# Changing a nanobody against a Bacillales group-specific protein

The starting design is a nanobody (VHH) set against a helical face of its target, a group-specific protein from Bacillales. Every structure and binding effect described here is predicted by computation, and none has been measured.

Target sequence: MKVESEKALRVKSLSQDILEHLMEDSTSYNHEDLKHVIEMLSRSVSDLATLYTDRECDHETALKGTISKMRISYNVLQYKETSKLVRKQDKYHPQP

Starting design: QVQLVESGGGLAKPGGSLRLSCVATGTIDSFSLLGWYRQAPGKDRELVAEIYGDDFTRYADSVKGRFTISRDDAKNAVYLQMSDLKSEDTAVYYCNIKKLDEDDPGFEFIGYWGQGTRVTVSS

Predicted complex (target, then binder):
């Protein structure tokens, strides 16, 4: 049995989240934001294709890059800042 | 934990130039999203520019062609070159770094903010 990376499962779930958001949302998106998302997702597809074509590729690094680009894309589509300014009470830092 | 220190703000005349710098205490990697935001008096904080990786940039419409974001990961730094300054650019400018949280099951970004540097553009 082939053991799949935890990051690969996260890429799949992010893809489903983005698709679900788009299928349920009827609002018009800003043209430049959509272009940004398309560029990010296109680079993500290229990174994933490299996993298939390059046996020497560092899979974990390529998947990390894919996750980060997909997180950026999803956040742009949601018009949200994804900042977590407070993680735990003992790690709280002053905000601007 | 990441601490950010902005510098380079100040007073400028319309048409002038300033270069903002932001230095982080932690390592910035190529998977980090780096940005500059600004907040004018009485306004909400808004994105000015952001950069992911080496060349993936996004700019607010109001600053396109006038501002340039760049990064130097070896120095843990992000920069904003501001040219052709206008009075509308008057604001406190904040550095923002979003790092991918590998300990989070959803792999969400953790965001860090600087204290801000004031830019005033007046004739």
């Amino acid at each position: 049995m082939k053991v799949e990376s935890e990051k690969a499962l996260r890429v799949k779930s992010l893809s489903q989240d983005i698709l679900e958001h788009l299928m349920e949302d009827s609002t018009s998106y800003n043209h430049e934001d959509l272009k940004h998302v398309i560029e990010m997702l296109s680079r993500s597809v290229s990174d994933l294709a490299t996993l298939y074509t390059d046996r020497e590729c560092d899979h974990e690094t390529a998947l990390k890059g894919t996750i980060s680009k997909m997180r950026i894309s999803y956040n742009v589509l949601q018009y949200k800042e994804t900042s977590k300014l407070v993680r735990k009470q003992d790690k709280y830092h002053p905000q601007p | 934990q990441v601490q950010l220190v902005e510098s380079g703000g100040g007073l400028a005349k319309p048409g002038g130039s300033l270069r903002l710098s932001c230095v982080a205490t932690g390592t910035i990697d190529s998977f980090s999203l780096l940005g500059w935001y600004r907040q004018a008096p009485g306004k909400d904080r808004e994105l000015v520019a952001e950069i992911y990786g080496d060349d993936f940039t996004r700019y607010a419409d109001s600053v396109k062609g006038r501002f340039t974001i760049s990064r130097d990961d070896a120095k843990n730094a992000v920069y904003l070159q501001m040219s052709d300054l206008k009075s509308e650019d008057t604001a406190v400018y904040y550095c923002n770094i979003k790092k991918l949280d590998e300990d989070d099951p959803g792999f969400e970004f953790i965001g860090y903010w600087g204290q801000g540097t004031r830019v005033t553009v007046s004739s």

Numbering runs sequentially along each chain rather than following an antibody scheme. The binder's CDR1 lies along target Thr61, Lys64, Gly65 and Ile72. In CDR2, Tyr52 rests against target Met40, Ser68, Lys69 and Ile72 and hydrogen-bonds to Ser68, while Asp55 and Arg58 form salt bridges with target Arg43 and Asp33. CDR3 places Phe107 against target Glu6, Lys7, Arg10 and Ile67, and Phe109 against target Ser68, Arg71 and Ile72.

All changes are in the binder. Each mutant is built on and compared with the working design, the best so far.

## p.Phe56Leu and p.Leu100Met

Q: Do p.Phe56Leu and p.Leu100Met bring about stronger binding than the starting design's?

A: Yes, stronger binding is predicted, and this mutant becomes the working design. Leu56 in CDR2 still meets target Glu39, Met40 and Arg43, and Met100 in CDR3 still meets target Lys64, Ile67 and Ser68. The backbone of binder Gly106 gains a hydrogen bond to target Arg71, while binder Asp29 loses its salt bridge to target Lys64. The new side chains may fit their neighbours better, but neither can be credited separately.

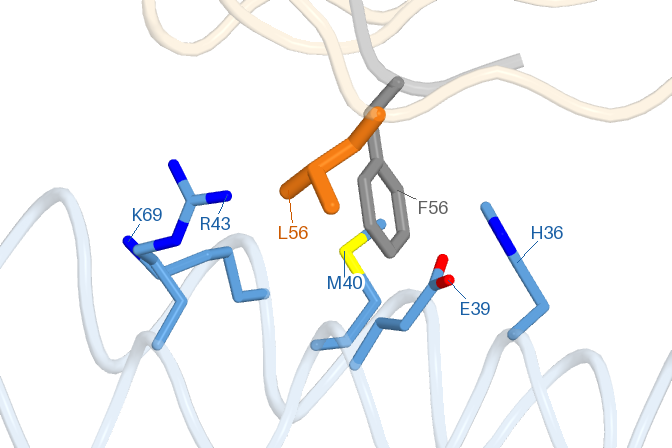
The change p.Phe56Leu near target Glu39, Met40 and Arg43, with the old side chain gray, the new one orange and target residues blue. Dashes in these pictures mark polar contacts in a single prediction; the text goes by what most predictions agree on, which may be fewer bonds.

## p.Tyr52Trp and p.Asp104Tyr

Q: Can you tell me if p.Tyr52Trp with p.Asp104Tyr compromises binding?

A: Yes, modelled binding is compromised, so neither is kept. Trp52 retains the hydrogen bond to target Ser68 but trades target Met40 for Gly65, and the binder shifts. Position 104 in CDR3 makes no lasting contact before or after. The larger ring at 52 may fit less well, though the pairing leaves that uncertain.

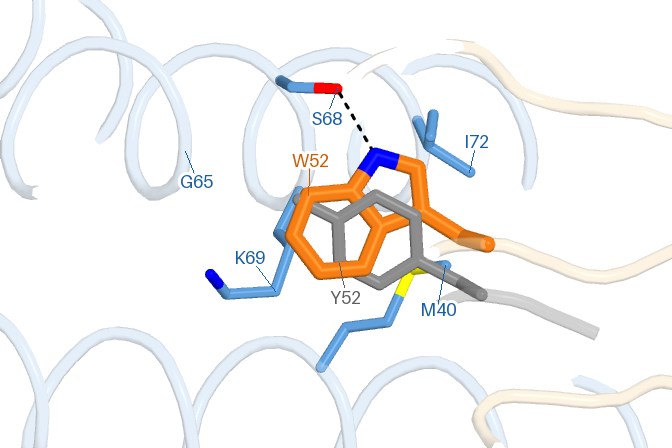
The change p.Tyr52Trp near target Met40, Gly65, Ser68 and Ile72.

## p.Tyr52Glu

Q: Does the p.Tyr52Glu mutant bind the target more tightly than the working design?

A: No, predicted binding is far weaker, and Tyr52 stays. The mutant cannot be placed reliably on the target, so its contacts are unknown. Glutamate probably makes a poor substitute for a ring that covers nonpolar surface on target Met40 and Ile72.

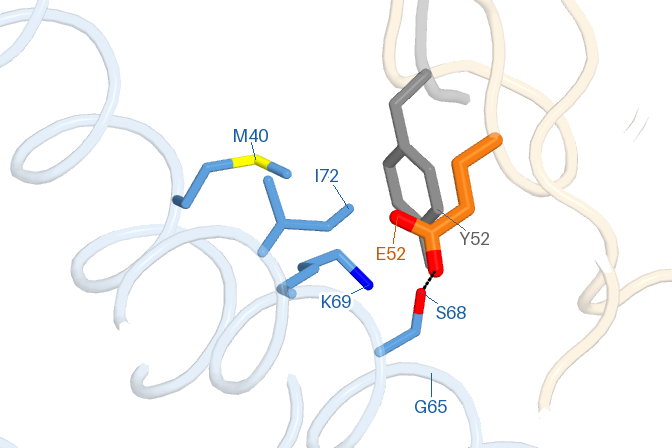
The change p.Tyr52Glu with target Met40, Ser68, Lys69 and Ile72.

## p.Phe31Leu and p.Tyr52Phe

Q: Do p.Phe31Leu and p.Tyr52Phe bring about stronger binding?

A: No, computed binding roughly matches the working design, which stands. Leu31 in CDR1 keeps target Lys64 but leaves Thr61 and Gly65. Phe52, lacking a hydroxyl, loses the hydrogen bond to target Ser68 and also leaves Met40. The contacts do not explain why these losses cost so little, but that hydroxyl appears dispensable here.

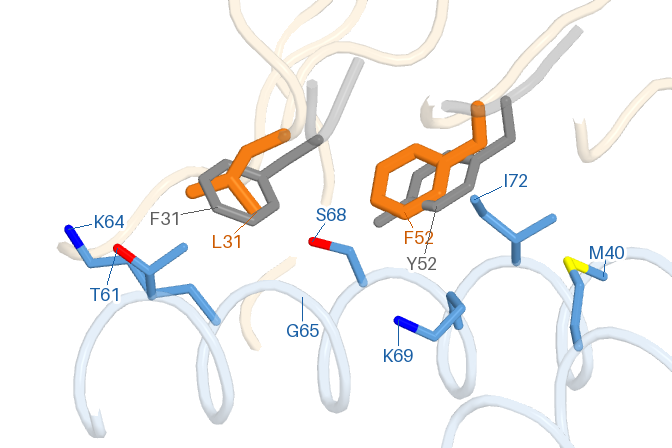
The changes p.Tyr52Phe and p.Phe31Leu near target Thr61, Lys64, Ser68 and Ile72.

## p.Leu56Trp and p.Gly106Asp

Q: Is binding compromised by p.Leu56Trp with p.Gly106Asp?

A: It isn't; predicted binding strengthens, and both changes enter the working design. Trp56 leaves target Arg43, keeps Glu39 and Met40, and reaches His36 and Ile72. It also hydrogen-bonds to the backbone of target His36, as an indole nitrogen can and a leucine side chain cannot. The backbone hydrogen bond from binder position 106 switches from target Arg71 to Arg10.

As the binder resettles, its Asp29 regains target Lys64 and its Arg58 reaches target Val76, although its Asp55 now sits near the like charge of target Glu39. Tryptophan's wider reach plausibly helps, but the two changes are not separated.

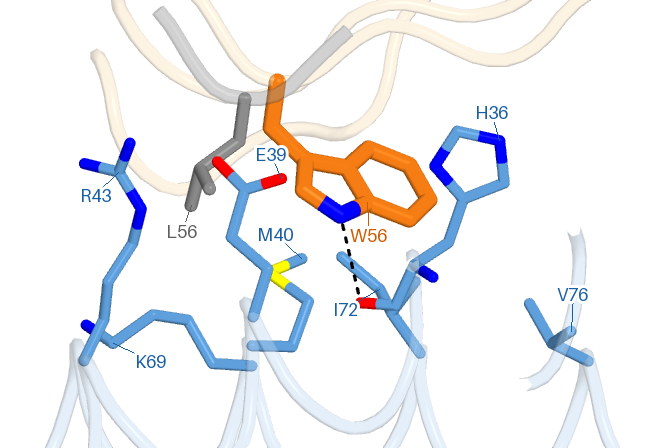
The change p.Leu56Trp near target His36, Glu39, Met40 and Ile72.

## p.Asp104Trp and p.Phe109Trp

Q: With p.Asp104Trp and p.Phe109Trp, does the binder hold the target more tightly?

A: No, modelled binding is weaker, and both are dropped. Trp104 only grazes target Lys91, while Trp109 meets the same target Ser68, Arg71 and Ile72 as phenylalanine. The binder moves and its Tyr52 loses the hydrogen bond to target Ser68, so the extra bulk may disturb the fit without adding useful contact.

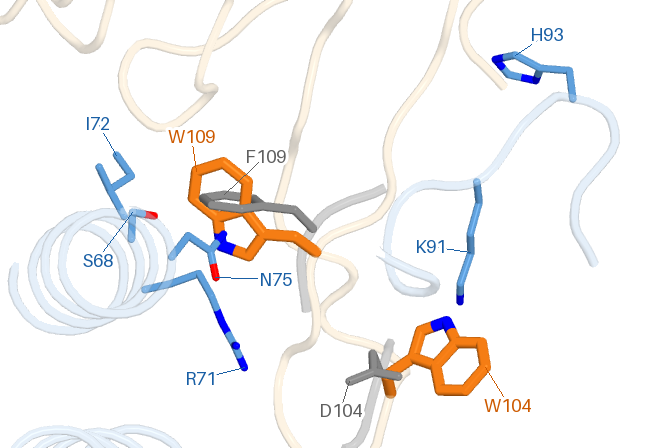
The changes p.Phe109Trp and p.Asp104Trp with target Ser68, Arg71, Ile72 and Lys91.

## p.Leu33Arg and p.Asp106Asn

Q: Do p.Leu33Arg and p.Asp106Asn bring about stronger binding?

A: No, predicted binding weakens greatly, and neither is kept. Arg33 in CDR1 still touches target Ile72, putting a charged residue against a hydrophobic one that leucine probably suits better. The backbone of Asn106 bonds to target Arg71 instead of Arg10. In the altered placement, binder Arg58 loses both target Asp33 and Val76.

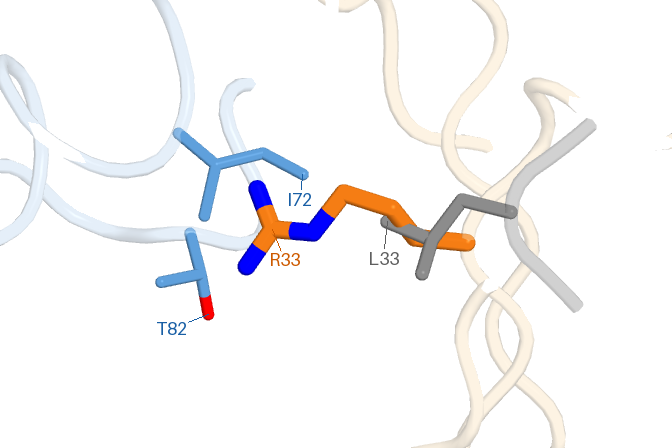
The change p.Leu33Arg with target Ile72 and Thr82.

## p.Asp55Glu and p.Phe109Ile

Q: Can you tell me if p.Asp55Glu with p.Phe109Ile compromises binding?

A: Yes, computed binding is severely compromised, so the working design stands. Glu55 keeps the negative charge but loses the salt bridge to target Arg43, and Ile109 no longer reaches target Ser68. Binder Trp56 also loses its hydrogen bond to target His36. Either change could be unsettling the interface.

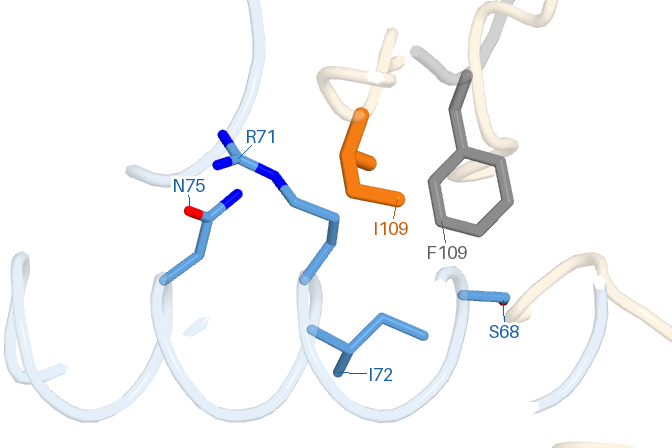
The change p.Phe109Ile near target Ser68, Arg71 and Ile72.

## p.Trp56Phe and p.Phe107Gly

Q: Does the mutant with p.Trp56Phe and p.Phe107Gly bind the target more tightly?

A: No, predicted binding is much weaker, and both are discarded. Phe56 touches target Arg43 but gives up Ile72 and the hydrogen bond to His36. Gly107, having no side chain, vacates the patch formed by target Glu6, Lys7, Arg10 and Ile67 and merely brushes Arg71. Emptying that patch is probably costly, though both changes may contribute.

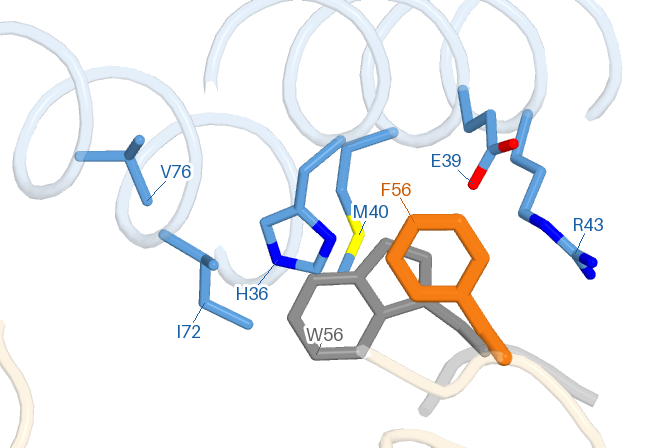
The change p.Trp56Phe near target His36, Met40, Arg43 and Ile72.

## p.Tyr52Trp and p.Asp106Asn

Q: Do p.Tyr52Trp and p.Asp106Asn bring about stronger binding?

A: No, modelled binding weakens, and neither is adopted. Trp52 keeps tyrosine's neighbours this time but loses the hydrogen bond to target Ser68. Asn106 retains the backbone bond to target Arg10 without aspartate's complementary charge. Both Trp52 mutants fare worse, hinting that the ring is too large, although neither isolates it.

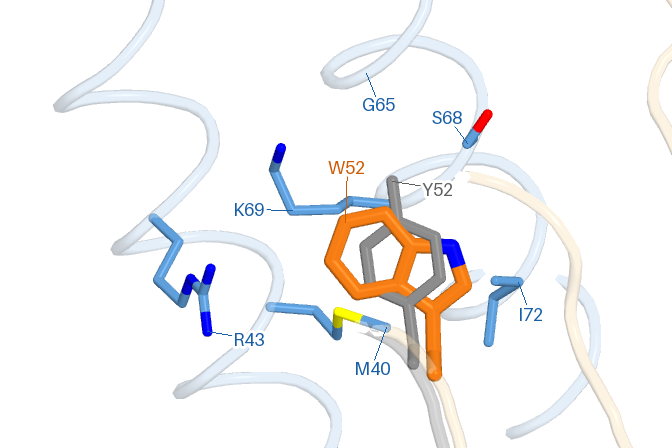
The change p.Tyr52Trp near target Met40, Ser68, Lys69 and Ile72.

## p.Asp104Asn and p.Phe109Glu

Q: Is binding compromised by p.Asp104Asn with p.Phe109Glu?

A: Yes, predicted binding suffers, and both are dropped. Asn104, like aspartate, has no consistent target partner. Glu109 hydrogen-bonds to target Asn75 but abandons Ser68, Arg71 and Ile72. That polar link seems a poor exchange for the surface the ring covers.

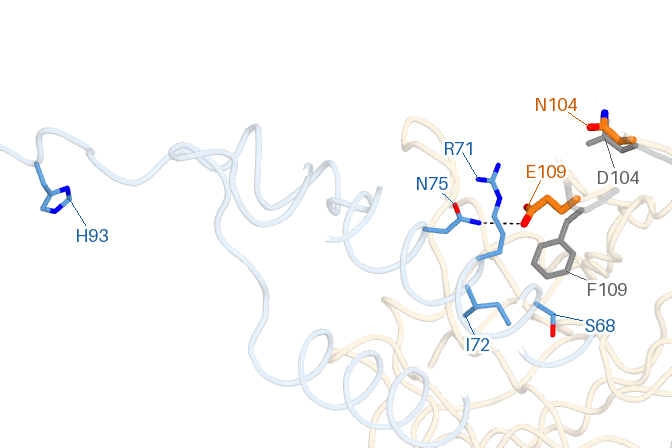
The change p.Phe109Glu, alongside p.Asp104Asn, with target Arg71, Ile72 and Asn75.

## p.Asp55Thr and p.Phe109Leu

Q: With p.Asp55Thr and p.Phe109Leu, does the binder hold the target more tightly?

A: No, computed binding is weaker, and the working design stands. Thr55 removes the like-charge pairing with target Glu39 and replaces the Arg43 salt bridge with a hydrogen bond. Leu109 keeps only target Arg71. Binder Asp106 gains a salt bridge to target Arg10, but the thinner contact at 109 may outweigh it.

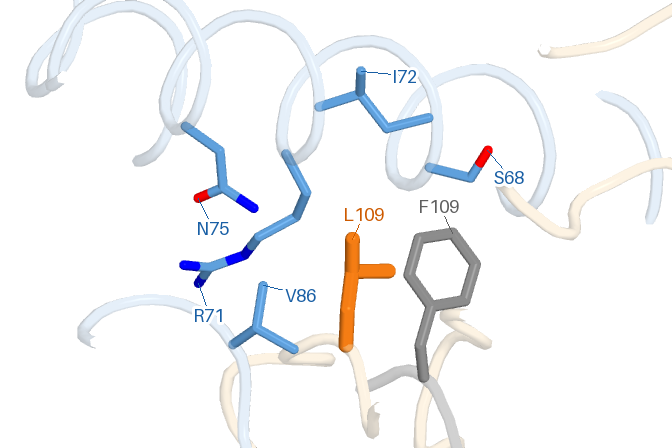
The change p.Phe109Leu near target Ser68, Arg71 and Ile72.

## p.Arg58Lys and p.Asn96Tyr

Q: Do p.Arg58Lys and p.Asn96Tyr bring about stronger binding?

A: No, predicted binding falls sharply, and neither is kept. Lys58 preserves the salt bridge to target Asp33 and the contact with His36, but misses Val76. Binder position 96, at the base of CDR3, stays clear of the target, so any effect there is probably indirect. Binder Phe107 also slips off target Glu6. These modest differences do not fully explain the drop.

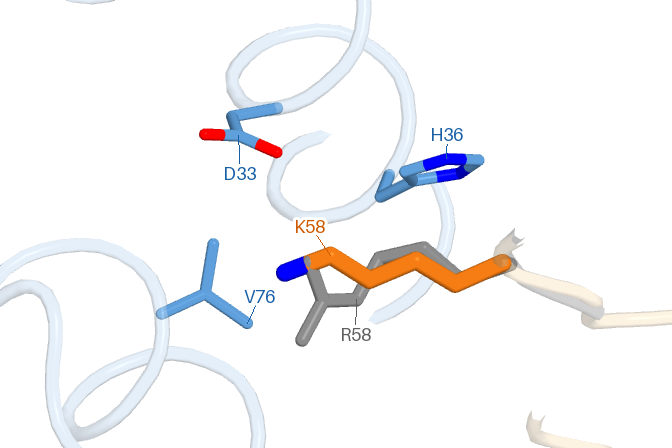
The change p.Arg58Lys near target Asp33, His36 and Val76.

## p.Phe109Val

Q: Can you tell me if p.Phe109Val compromises binding?

A: Yes, modelled binding is heavily compromised, and Phe109 stays. Valine loses target Ser68 and Ile72 and only skims Arg71 and Leu85 as the binder shifts. This lone change shows that position 109 matters in the predictions. Hydrophobicity alone seems insufficient, and since the tryptophan mutant also fares worse, phenylalanine's particular size and shape may be what fits.

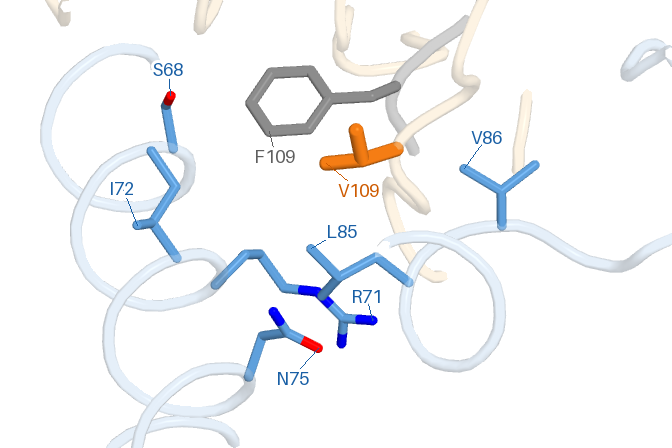
The change p.Phe109Val with target Ser68, Arg71, Ile72 and Leu85.

## p.Asp55Tyr

Q: Does the p.Asp55Tyr mutant bind the target more tightly?

A: Yes, it is predicted to bind more tightly and becomes the working design. Tyr55 gives up the salt bridge and instead lies against target Arg43, the like-charge pairing with target Glu39 disappears, and binder Trp56 reaches target Val76. Aromatic rings pair well with arginine, so the gain plausibly combines that contact with relief from repulsion. Threonine also removes the charge, but its pairing with p.Phe109Leu hides what that alone is worth.

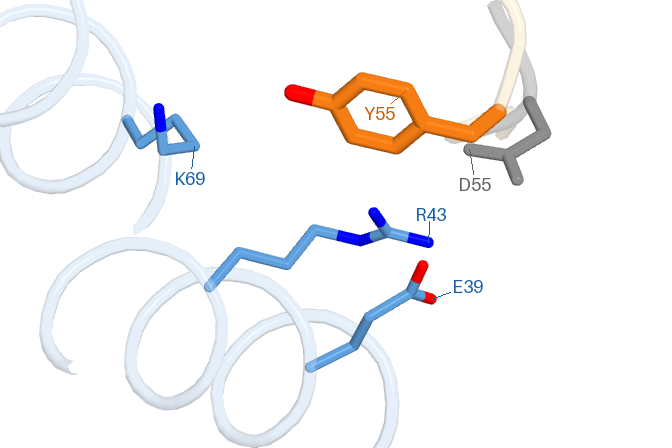
The change p.Asp55Tyr near target Glu39 and Arg43.

## p.Gly111Glu

Q: Does p.Gly111Glu bring about stronger binding?

A: No, computed binding is about the same, and Gly111 stays. Neither residue at this CDR3 position engages the target consistently, which probably explains why the added charge matters so little.

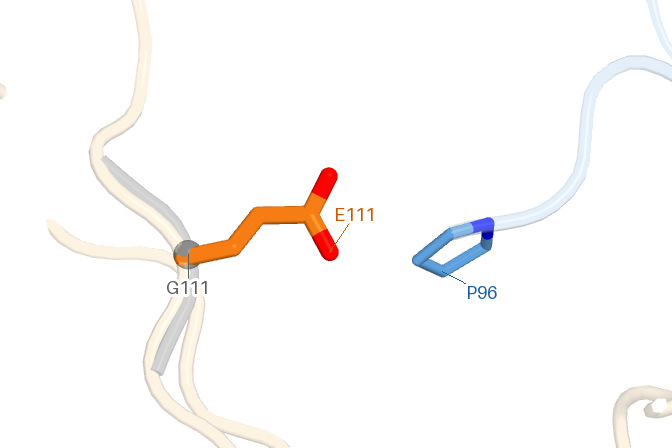
The change p.Gly111Glu with target Pro96, the old binder overlaid on the new placement.

## p.Phe31Leu and p.Arg58Lys

Q: Is binding compromised by p.Phe31Leu with p.Arg58Lys?

A: Yes, predicted binding is far weaker, and both are dropped. Leu31 again leaves target Thr61 and Gly65, and Lys58 again misses target Val76. The binder also loses the Asp29 salt bridge to target Lys64 and the Tyr52 hydrogen bond to target Ser68. Leu31 appears earlier in a roughly neutral mutant, whereas both Lys58 mutants fall steeply, so lysine is the likelier cause, though it is never tested alone.

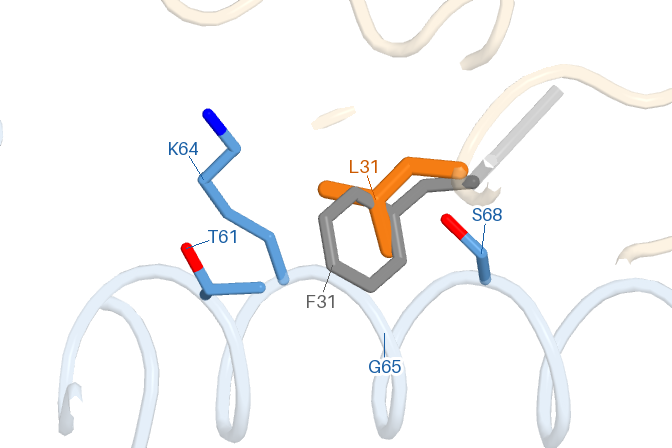
The change p.Phe31Leu near target Thr61, Lys64 and Gly65.

## The final design

The best design overall carries p.Asp55Tyr, p.Phe56Trp, p.Leu100Met and p.Gly106Asp. It is predicted to bind far better than the starting design, with a confidently modelled interface.

Final design: QVQLVESGGGLAKPGGSLRLSCVATGTIDSFSLLGWYRQAPGKDRELVAEIYGDYWTRYADSVKGRFTISRDDAKNAVYLQMSDLKSEDTAVYYCNIKKMDEDDPDFEFIGYWGQGTRVTVSS

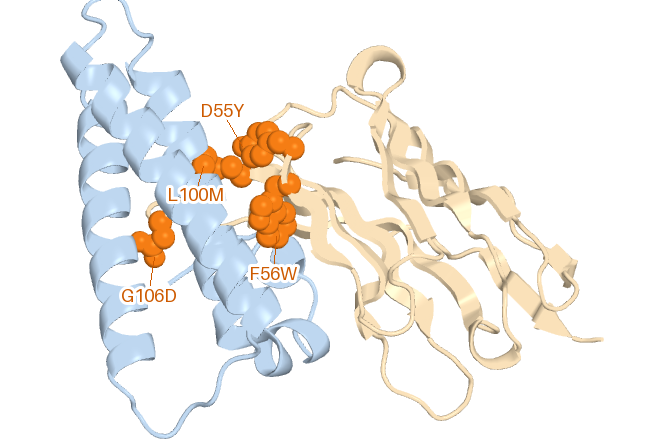
The whole final complex, with the target pale blue, the binder pale orange and side chains that differ from the start as orange spheres.

## What this target wants from a binder

The predictions favor aromatic side chains spread across the target's helices. Single changes give the clearest support for binder Phe109 against target Ser68, Arg71 and Ile72, a ring at 52 beside target Lys69 and Ile72, and Tyr55 against target Arg43.

Paired changes suggest, less firmly, Trp56 spanning target His36 to Val76, Phe107 on the patch around target Arg10 and Ile67, Leu33 against target Ile72, and arginine at 58 to reach both target Asp33 and Val76. Met100 and Asp106 arrive in improved mutants without separate proof of their worth. Binder Asp29, Glu102 and Glu108 complement the target's Lys7, Arg10, Lys64 and Arg71.

The predictions disfavor glutamate at 52, valine at 109 and an acidic residue at 55 near target Glu39. They also caution against tryptophan at 52, other replacements of Phe109, arginine at 33, lysine at 58 and glycine at 107. Positions 104 and 111 scarcely reach the target and show no sign of offering a gain.